Interviewer: The target is a bacterial UBP-type domain-containing protein: MTAHPGGLGADPHIRVIRPVPPPAQHACAECVQLGTPWVHLRQCLTCGQVGCCDSSPMRHARAHAAATGHVIVRSIEPGENWRWCYVDEQFV

The starting nanobody, numbered sequentially along its chain, is: QVQLVESGGALVQPGGSLRLSCAASGFDLSRAIPRWYRQAPGKEREWVAGMQDIRGSPSYEDSVKGRFTISRDDARNTVYLQMNSLKPEDTAVYYCNVLGRLEYWGQGTQVTVSS

Folding the sequences together gives this model.
Amino acid sequence: MTAHPGGLGADPHIRVIRPVPPPAQHACAECVQLGTPWVHLRQCLTCGQVGCCDSSPMRHARAHAAATGHVIVRSIEPGENWRWCYVDEQFV
Amino acid sequence: QVQLVESGGALVQPGGSLRLSCAASGFDLSRAIPRWYRQAPGKEREWVAGMQDIRGSPSYEDSVKGRFTISRDDARNTVYLQMNSLKPEDTAVYYCNVLGRLEYWGQGTQVTVSS
């Protein structure tokens, strides 16, 4: 049974999720343009945009969420199967 | 302040076993996703094992499946990596990594598999 009931599957912000294709590249395109590094990558689950995580200098995934209202991302790192909500600052 | 401290790295013979520990402080592991990475000399750091989500479903890189087991003890705020059937190619510094809003790294523990 679940160890963490509630917000994981029940967060109302998951309403913004849409079908998105798998990412074409495992890269943060904005970081590539700027020549900046990233630590890990997130994919926007509304539009598919890939951006760098909050531990990265530029935090492009968070910036995208703020600019668009697409507040749910997933990890595209190996062996991970989780989603994150930037509004509620939790796994969903 | 967040700290992750790995321990348990040692020199072992091929076929041997080790259990690595990663003690977290200043951070609630029950609200995070733990992972293990390793880095051999001259190579990039690579993912080894991790929980797929906060509920603790483990996943493994193909070369360690069946030999390594990740686990955690939320009451002790500690992540483990049980490594069995060790091979020379498992030689590396092993890093604990814990993800919440931010990603935290330990300083690493050396595992050496050699005759």
């Amino acid at each position: 049974m679940t160890a963490h009931p509630g917000g994981l599957g029940a967060d109302p912000h998951i309403r913004v999720i849409r079908p998105v294709p798998p990412p074409a590249q495992h890269a943060c395109a904005e970081c590539v343009q700027l020549g900046t590094p990233w630590v890990h990558l997130r994919q926007c689950l509304t539009c598919g945009q890939v951006g760098c995580c909050d531990s990265s200098p530029m935090r492009h995934a968070r910036a995208h969420a703020a600019a668009t209202g697409h507040v749910i991302v997933r990890s595209i790192e190996p062996g991970e199967n989780w989603r994150w909500c930037y509004v509620d600052e939790q796994f969903v | 302040q967040v700290q992750l401290v790995e321990s348990g790295g040692a020199l072992v013979q091929p076929g041997g076993s080790l259990r690595l520990s990663c003690a977290a402080s200043g951070f609630d592991l029950s609200r995070a996703i733990p992972r293990w990475y390793r880095q051999a000399p001259g190579k990039e750091r690579e993912w080894v094992a991790g929980m797929q989500d906060i509920r603790g479903s483990p996943s493994y890189e193909d070369s360690v499946k069946g030999r390594f087991t990740i686990s955690r003890d939320d009451a002790r705020n500690t992540v483990y990596l049980q490594m069995n059937s060790l091979k020379p190619e498992d030689t590396a510094v092993y890093y604990c990594n814990v993800l919440g809003r931010l990603e935290y790294w330990g300083q690493g523990t050396q595992v050496t598999v050699s005759s």

All structures and binding outcomes here are computed predictions, not measurements.

The first mutant changes binder leucine 99 to tryptophan and arginine 101 to aspartate. What do those CDR3 residues touch?

Designer: Leu99 rests against target Trp82. Arg101 forms salt bridges with target Asp54 and Glu89 and lies against Trp84, near Arg59 and Arg62. The mutant is predicted to bind worse, with no reliable placement. An acid may repel the arginine's acidic partners, but either change could be responsible.

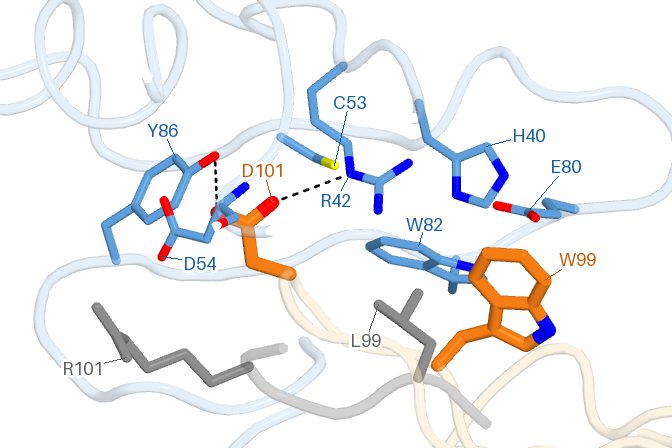
Arginine 101 to aspartate and leucine 99 to tryptophan near target Asp54 and Trp82, with old side chains gray, new ones orange and target residues blue. Dashes in these pictures mark polar contacts in a single prediction; a bond that most other predictions lack is treated as absent in the text.

Interviewer: What about glutamine 52 to valine, in CDR2?

Designer: Gln52 hydrogen-bonds to target Asn81, backbone to backbone. Valine ranks lower and leaves the pose uncertain. Its branched side chain may disturb the loop shape that bond requires.

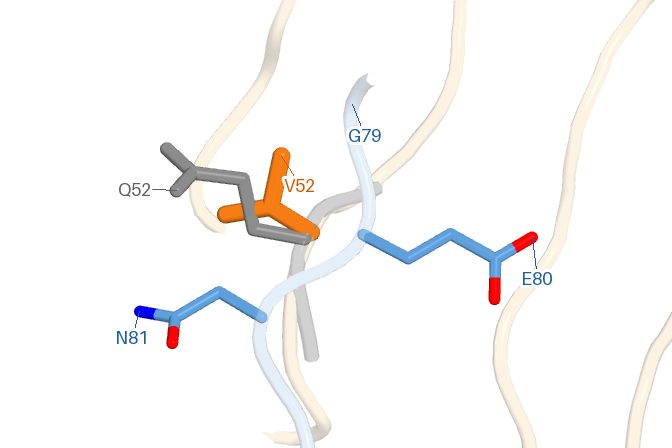
Glutamine 52 to valine beside target Gly79, Glu80 and Asn81.

Interviewer: And serine 59 to aspartate?

Designer: This CDR2 serine touches target Gly79 and hydrogen-bonds to its backbone. The change is predicted to diminish binding, and no dependable pose emerges. Aspartate may be a poor substitute for the hydroxyl, so the starting design remains the reference.

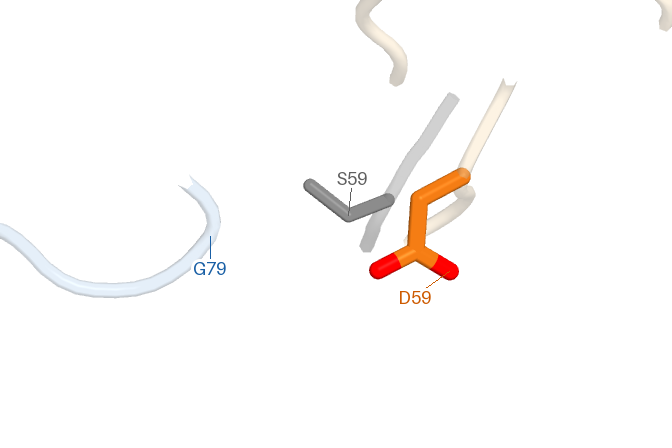
Serine 59 to aspartate beside target Gly79.

Interviewer: How does methionine 51 to tyrosine fare?

Designer: Met51, in CDR2, only grazes target Gly79. Tyrosine is predicted to boost binding and joins the reference, though it makes no lasting target contact. Binder Asp53 now meets target Trp82, while framework Trp47 leaves target Pro78 and Gly79, and Ser59 loses its hydrogen bond. These shifts don't readily explain the gain.

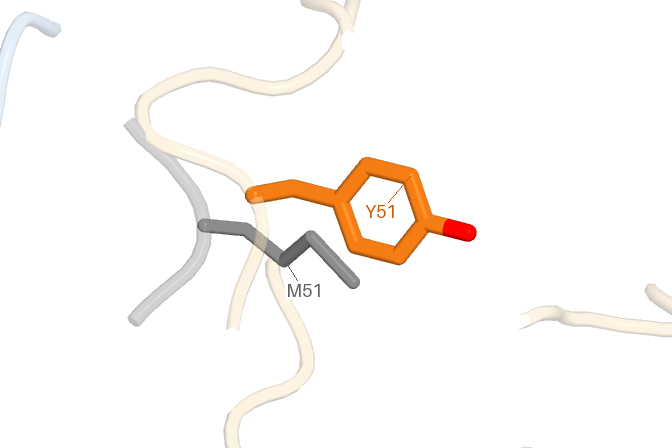
Methionine 51 to tyrosine, with no target residue close enough to draw.

Interviewer: What happens with glycine 100 to leucine?

Designer: Gly100, in CDR3, brushes target Trp84 and Phe91. This mutant is predicted to bind far better and becomes the reference. Leucine itself only skims Phe91, but binder Trp47 returns to target Pro78 and Gly79, and Gln52 gains a backbone hydrogen bond with target Trp82. Replacing flexible glycine may steady the loop while adding a hydrophobic group beside aromatic rings.

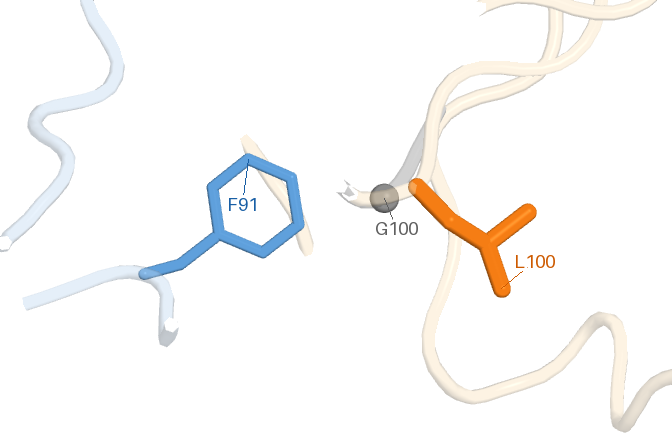
Glycine 100 to leucine beside target Phe91.

Interviewer: Suppose we change leucine 100 to aspartate and arginine 101 to histidine.

Designer: Leu100 lightly touches target Phe91, while Arg101 pairs with target Asp54 and leans on Trp84. The combination ranks far lower, without a trustworthy pose. An acid beside aromatic rings and the loss of a long, positive side chain could both contribute.

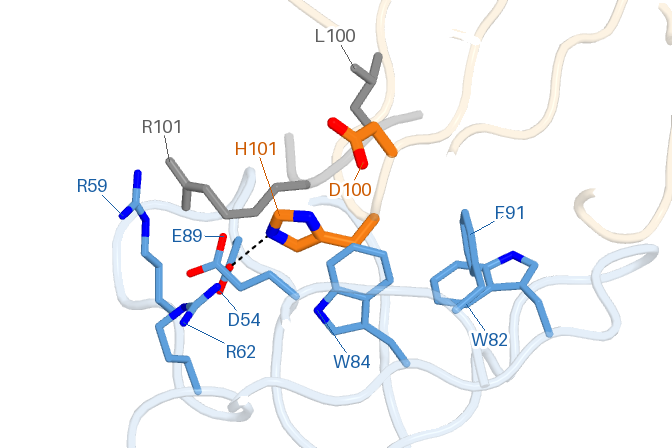
Leucine 100 to aspartate and arginine 101 to histidine near target Asp54, Trp84 and Phe91.

Interviewer: And glutamate 103 to aspartate?

Designer: Glu103, in CDR3, touches and hydrogen-bonds to target His40, and has a backbone hydrogen bond with Ser55. The change is predicted to be tolerated, ranking about level, and isn't kept. Aspartate retains those bonds and adds a side-chain bond to Ser55, so either acid seems able to serve this polar patch.

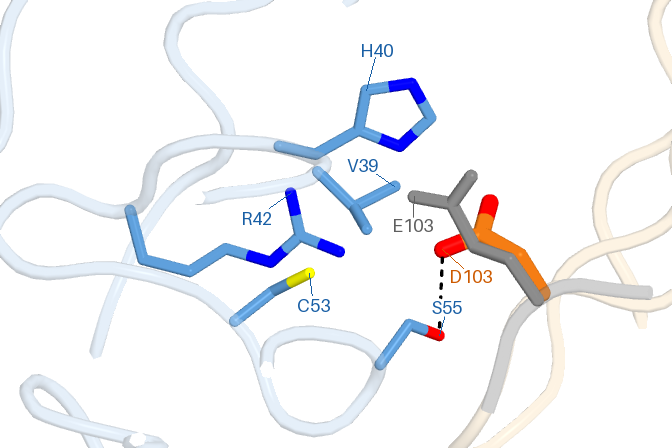
Glutamate 103 to aspartate near target His40 and Ser55.

Interviewer: What does arginine 101 to tyrosine do?

Designer: It replaces the partner of target Asp54 and Trp84. Tyrosine is far inferior by the score, and its binding position is unresolved. A ring could in principle stack on tryptophan, but it supplies no positive charge for the aspartate.

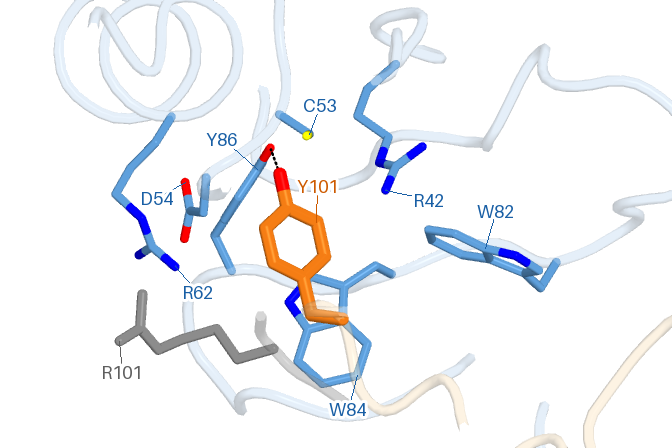
Arginine 101 to tyrosine near target Asp54, Arg62 and Trp84.

Interviewer: How about tyrosine 51 to tryptophan with serine 59 to arginine?

Designer: Tyr51 now skirts target Gly79 and Glu80, and Ser59 again bonds to Gly79. Predicted binding is essentially unchanged, so the reference stays. Neither new residue holds a target contact. Binder Trp47 loses its contacts and Gln52 its bond to target Trp82, but Gln52 reaches target Gly79 and Asp53 reaches target Asn81, which may compensate.

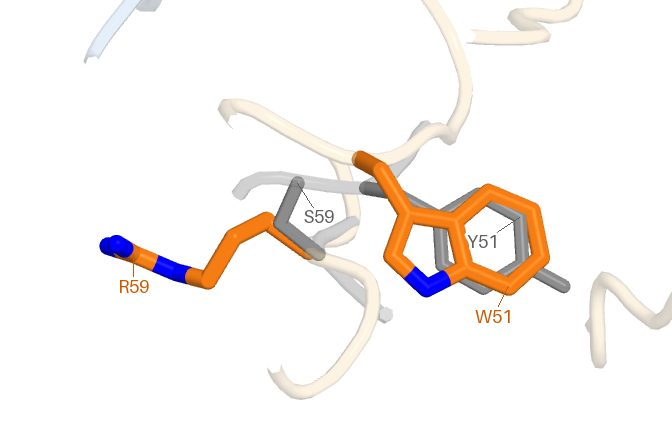
Tyrosine 51 to tryptophan and serine 59 to arginine, with the old binder laid onto the new pose and no target residue close enough to draw.

Interviewer: And serine 59 to phenylalanine with leucine 100 to serine?

Designer: The old residues bond to target Gly79 and graze Phe91, respectively. This mutant is predicted to bind worse. Phe59 finds no stable partner, and Ser100 only brushes target Trp84 and Phe91. The Trp47 contacts and Gln52's bond to target Trp82 disappear. Those are the contacts that came with Leu100, though either change might undo them.

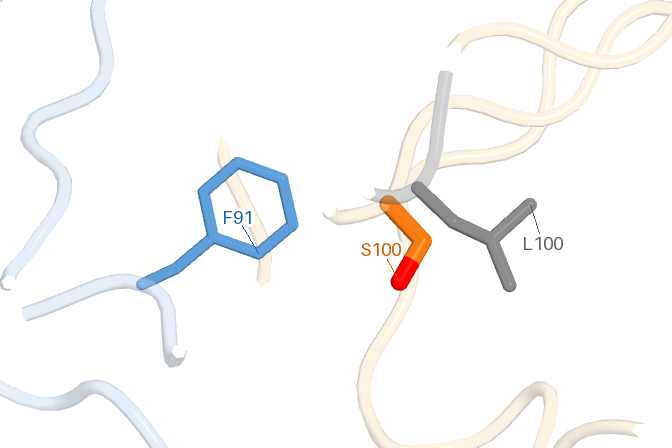
Leucine 100 to serine beside target Phe91.

Interviewer: What if leucine 99 and glutamate 103 both change to valine?

Designer: Leu99 now spans target Trp82 and Phe91, and Glu103 bonds to target His40 and Ser55. The pair is predicted to be very damaging. Val99 reaches only Trp82. Val103 touches Val39 and His40 and keeps the backbone bond to Ser55, but cannot hydrogen-bond to His40. Binder Arg35 gains contacts with target Pro78 and Glu80, while Ser59 loosens against Gly79. Both reduced aromatic coverage and the missing hydrogen bond may matter.

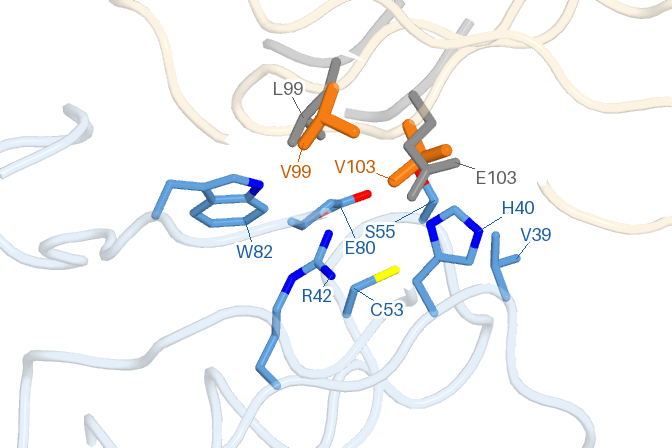
Leucine 99 to valine and glutamate 103 to valine near target His40, Ser55 and Trp82.

Interviewer: How does arginine 101 to tryptophan compare?

Designer: Arg101 contacts target Asp54 and Trp84, close to the like charges of target Arg59 and Arg62. Tryptophan ranks far lower, with no convincing pose. Any relief from that repulsion apparently fails to offset the lost salt bridge.

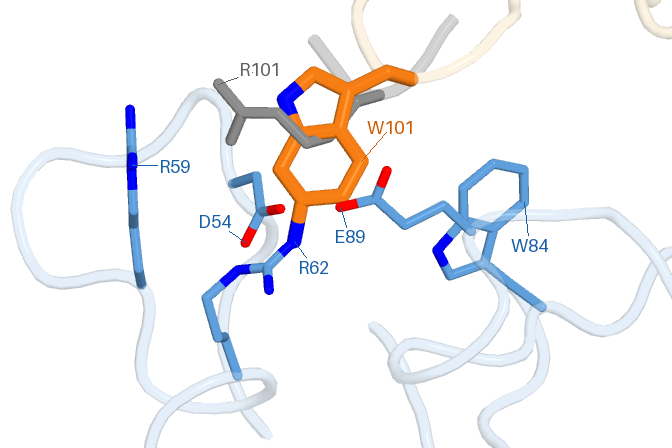
Arginine 101 to tryptophan among target Asp54, Arg59, Arg62 and Trp84.

Interviewer: And arginine 101 to isoleucine?

Designer: The same Asp54 and Trp84 contacts are at stake. Predicted binding falls sharply, and the complex is poorly defined. Since a smaller side chain fares like the rings, missing charge or reach seems a likelier cause than bulk.

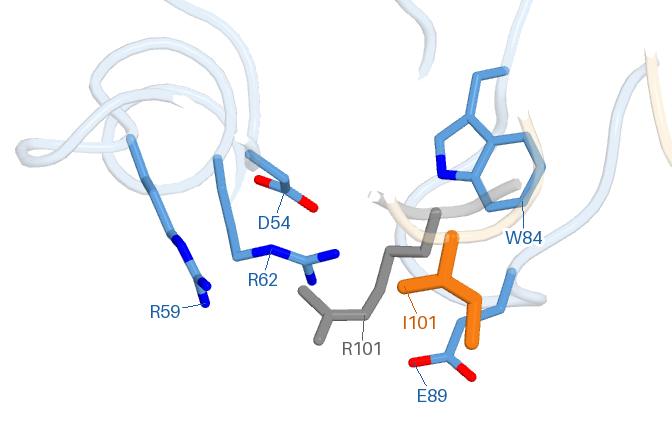
Arginine 101 to isoleucine near target Asp54, Trp84 and Glu89.

Interviewer: What comes of serine 59 to glycine?

Designer: Serine supplies the hydrogen bond to target Gly79. Glycine is predicted to diminish binding greatly. It has no persistent contact, Trp47 leaves the target, and Gln52 loses its bond to target Trp82, although Asp53 meets target Asn81. Serine probably helps seat this edge. Yet the mutant with Arg59 and Trp51 ranks level despite similar losses, so contacts alone don't explain the drop.

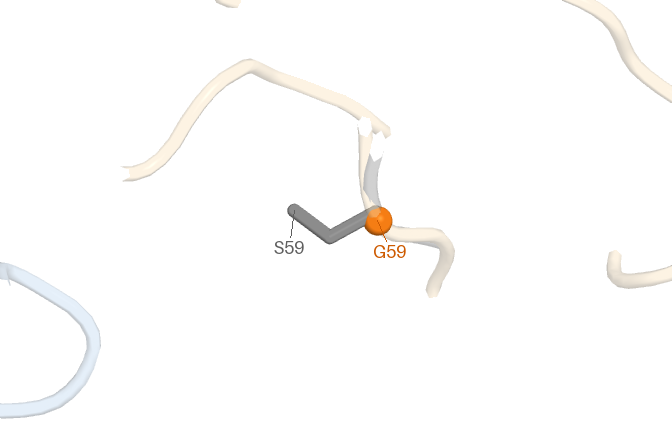
Serine 59 to glycine, with the old binder laid onto the new pose and no target residue close enough to draw.

Interviewer: Take aspartate 53 to tyrosine with leucine 100 to valine.

Designer: Asp53, in CDR2, lies against target Trp82, and Leu100 skims target Phe91. The mutant is predicted to bind much worse and cannot be placed reliably. Tyrosine might crowd the Trp82 region, but this pair alone can't separate the changes.

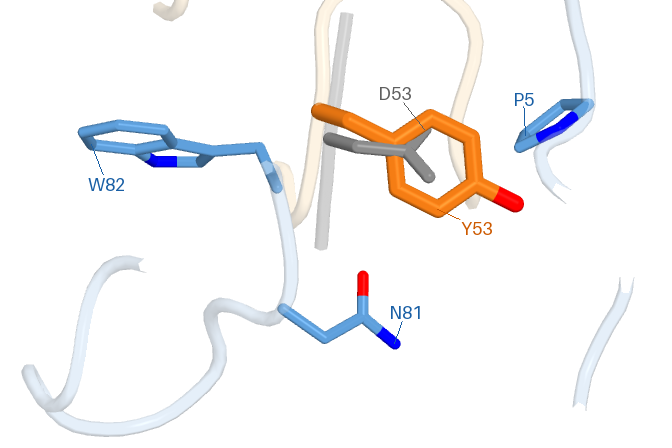
Aspartate 53 to tyrosine near target Pro5, Asn81 and Trp82, with the mutant laid onto the earlier design's pose.

Interviewer: And arginine 55 to leucine with arginine 101 to valine?

Designer: Arg55, in CDR2, just reaches target Pro5, while Arg101 holds target Asp54 and Trp84. The result is greatly inferior by the score, with an uncertain pose. Given the single changes at 101, losing that arginine could suffice, so we learn little about position 55.

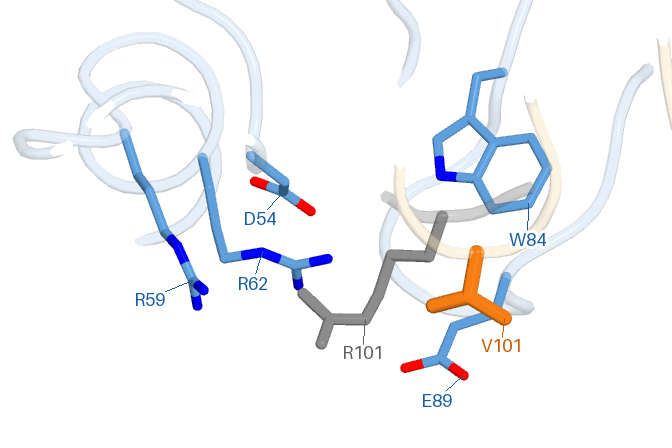
Arginine 101 to valine near target Asp54, Arg62 and Trp84.

Interviewer: What about leucine 99 to aspartate?

Designer: Leu99 sits against target Trp82 and Phe91. This change is predicted to be severely damaging. Asp99 instead hydrogen-bonds to target His40 and Ser55 and forms a salt bridge with Arg42, while binder Arg101 switches from target Asp54 to Glu89. The new polar contacts apparently cannot repay the lost hydrophobic packing and the displaced salt bridge.

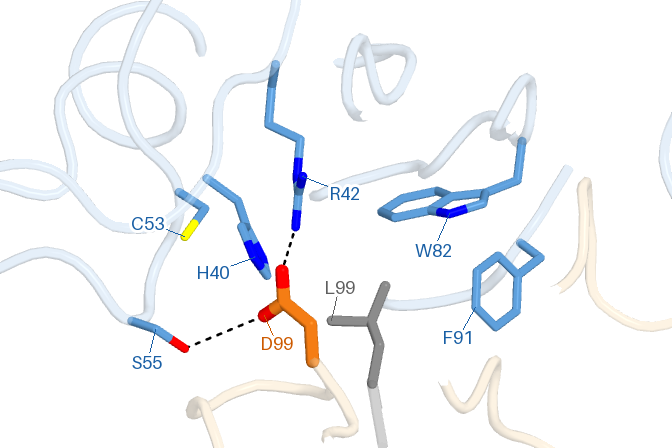
Leucine 99 to aspartate among target His40, Arg42, Ser55, Trp82 and Phe91.

Interviewer: How do isoleucine 33 to methionine and serine 57 to threonine fare?

Designer: Ile33, in CDR1, contacts target Trp82 and Phe91, whereas Ser57, in CDR2, has no regular partner. Together the changes are predicted to be advantageous, and both enter the reference. Met33 touches the same rings, Thr57 stays clear of the target, and Asp53 leaves target Trp82. Flexible methionine may fit the rings better, but neither change is isolated.

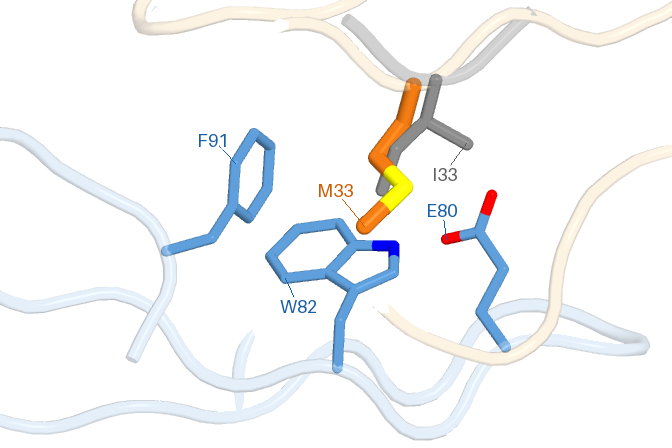
Isoleucine 33 to methionine near target Glu80, Trp82 and Phe91.

Interviewer: And leucine 100 to valine alone?

Designer: In this reference, Leu100 nestles against target Trp84. Valine ranks about the same and isn't carried forward. It only grazes Trp84 and Phe91, suggesting that close packing here is optional. It also casts suspicion on Tyr53 in the earlier pair, although the background differs.

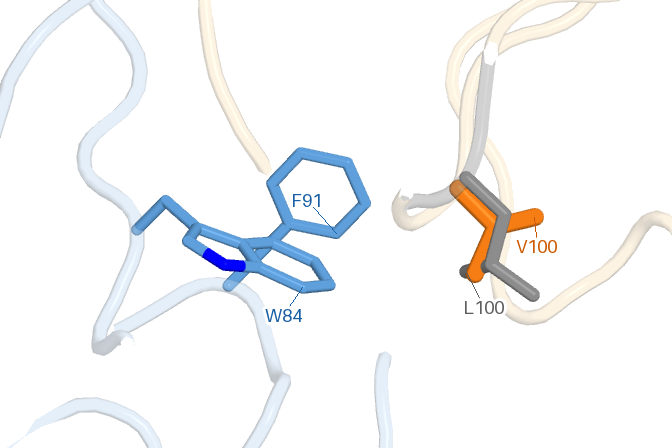
Leucine 100 to valine beside target Trp84 and Phe91.

Interviewer: Which design comes out best overall?

Designer: The one carrying Met33, Tyr51, Thr57 and Leu100. It is predicted to bind far better than the start, with a confidently modelled interface. Its sequence is: QVQLVESGGALVQPGGSLRLSCAASGFDLSRAMPRWYRQAPGKEREWVAGYQDIRGTPSYEDSVKGRFTISRDDARNTVYLQMNSLKPEDTAVYYCNVLLRLEYWGQGTQVTVSS

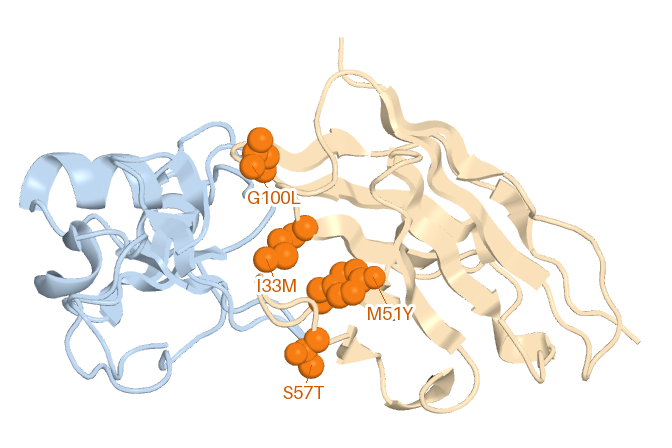
The whole final complex, with the target pale blue, the binder pale orange and side chains that differ from the start as orange spheres.

Interviewer: What does this target want from a binder?

Designer: The predictions favor hydrophobic cover for target Trp82 and Phe91, supplied by binder Met33 and Leu99, with Ile54 also on Phe91. They favor leucine or valine at 100 and arginine at 101, pairing with target Asp54 alongside Trp84. Either acid at 103 suits target His40 and Ser55.

Along the target loop from Pro78 to Trp82, the favored design uses binder Trp47 for packing, Arg35 for a salt bridge to Glu80, and Ser59 and Gln52 for hydrogen bonds to the backbone. Tyrosine is preferred over methionine at 51, perhaps indirectly. The predictions argue against replacing Arg101, putting an acid at 99, using valine at 52, using glycine or aspartate at 59, and leaving glycine at 100.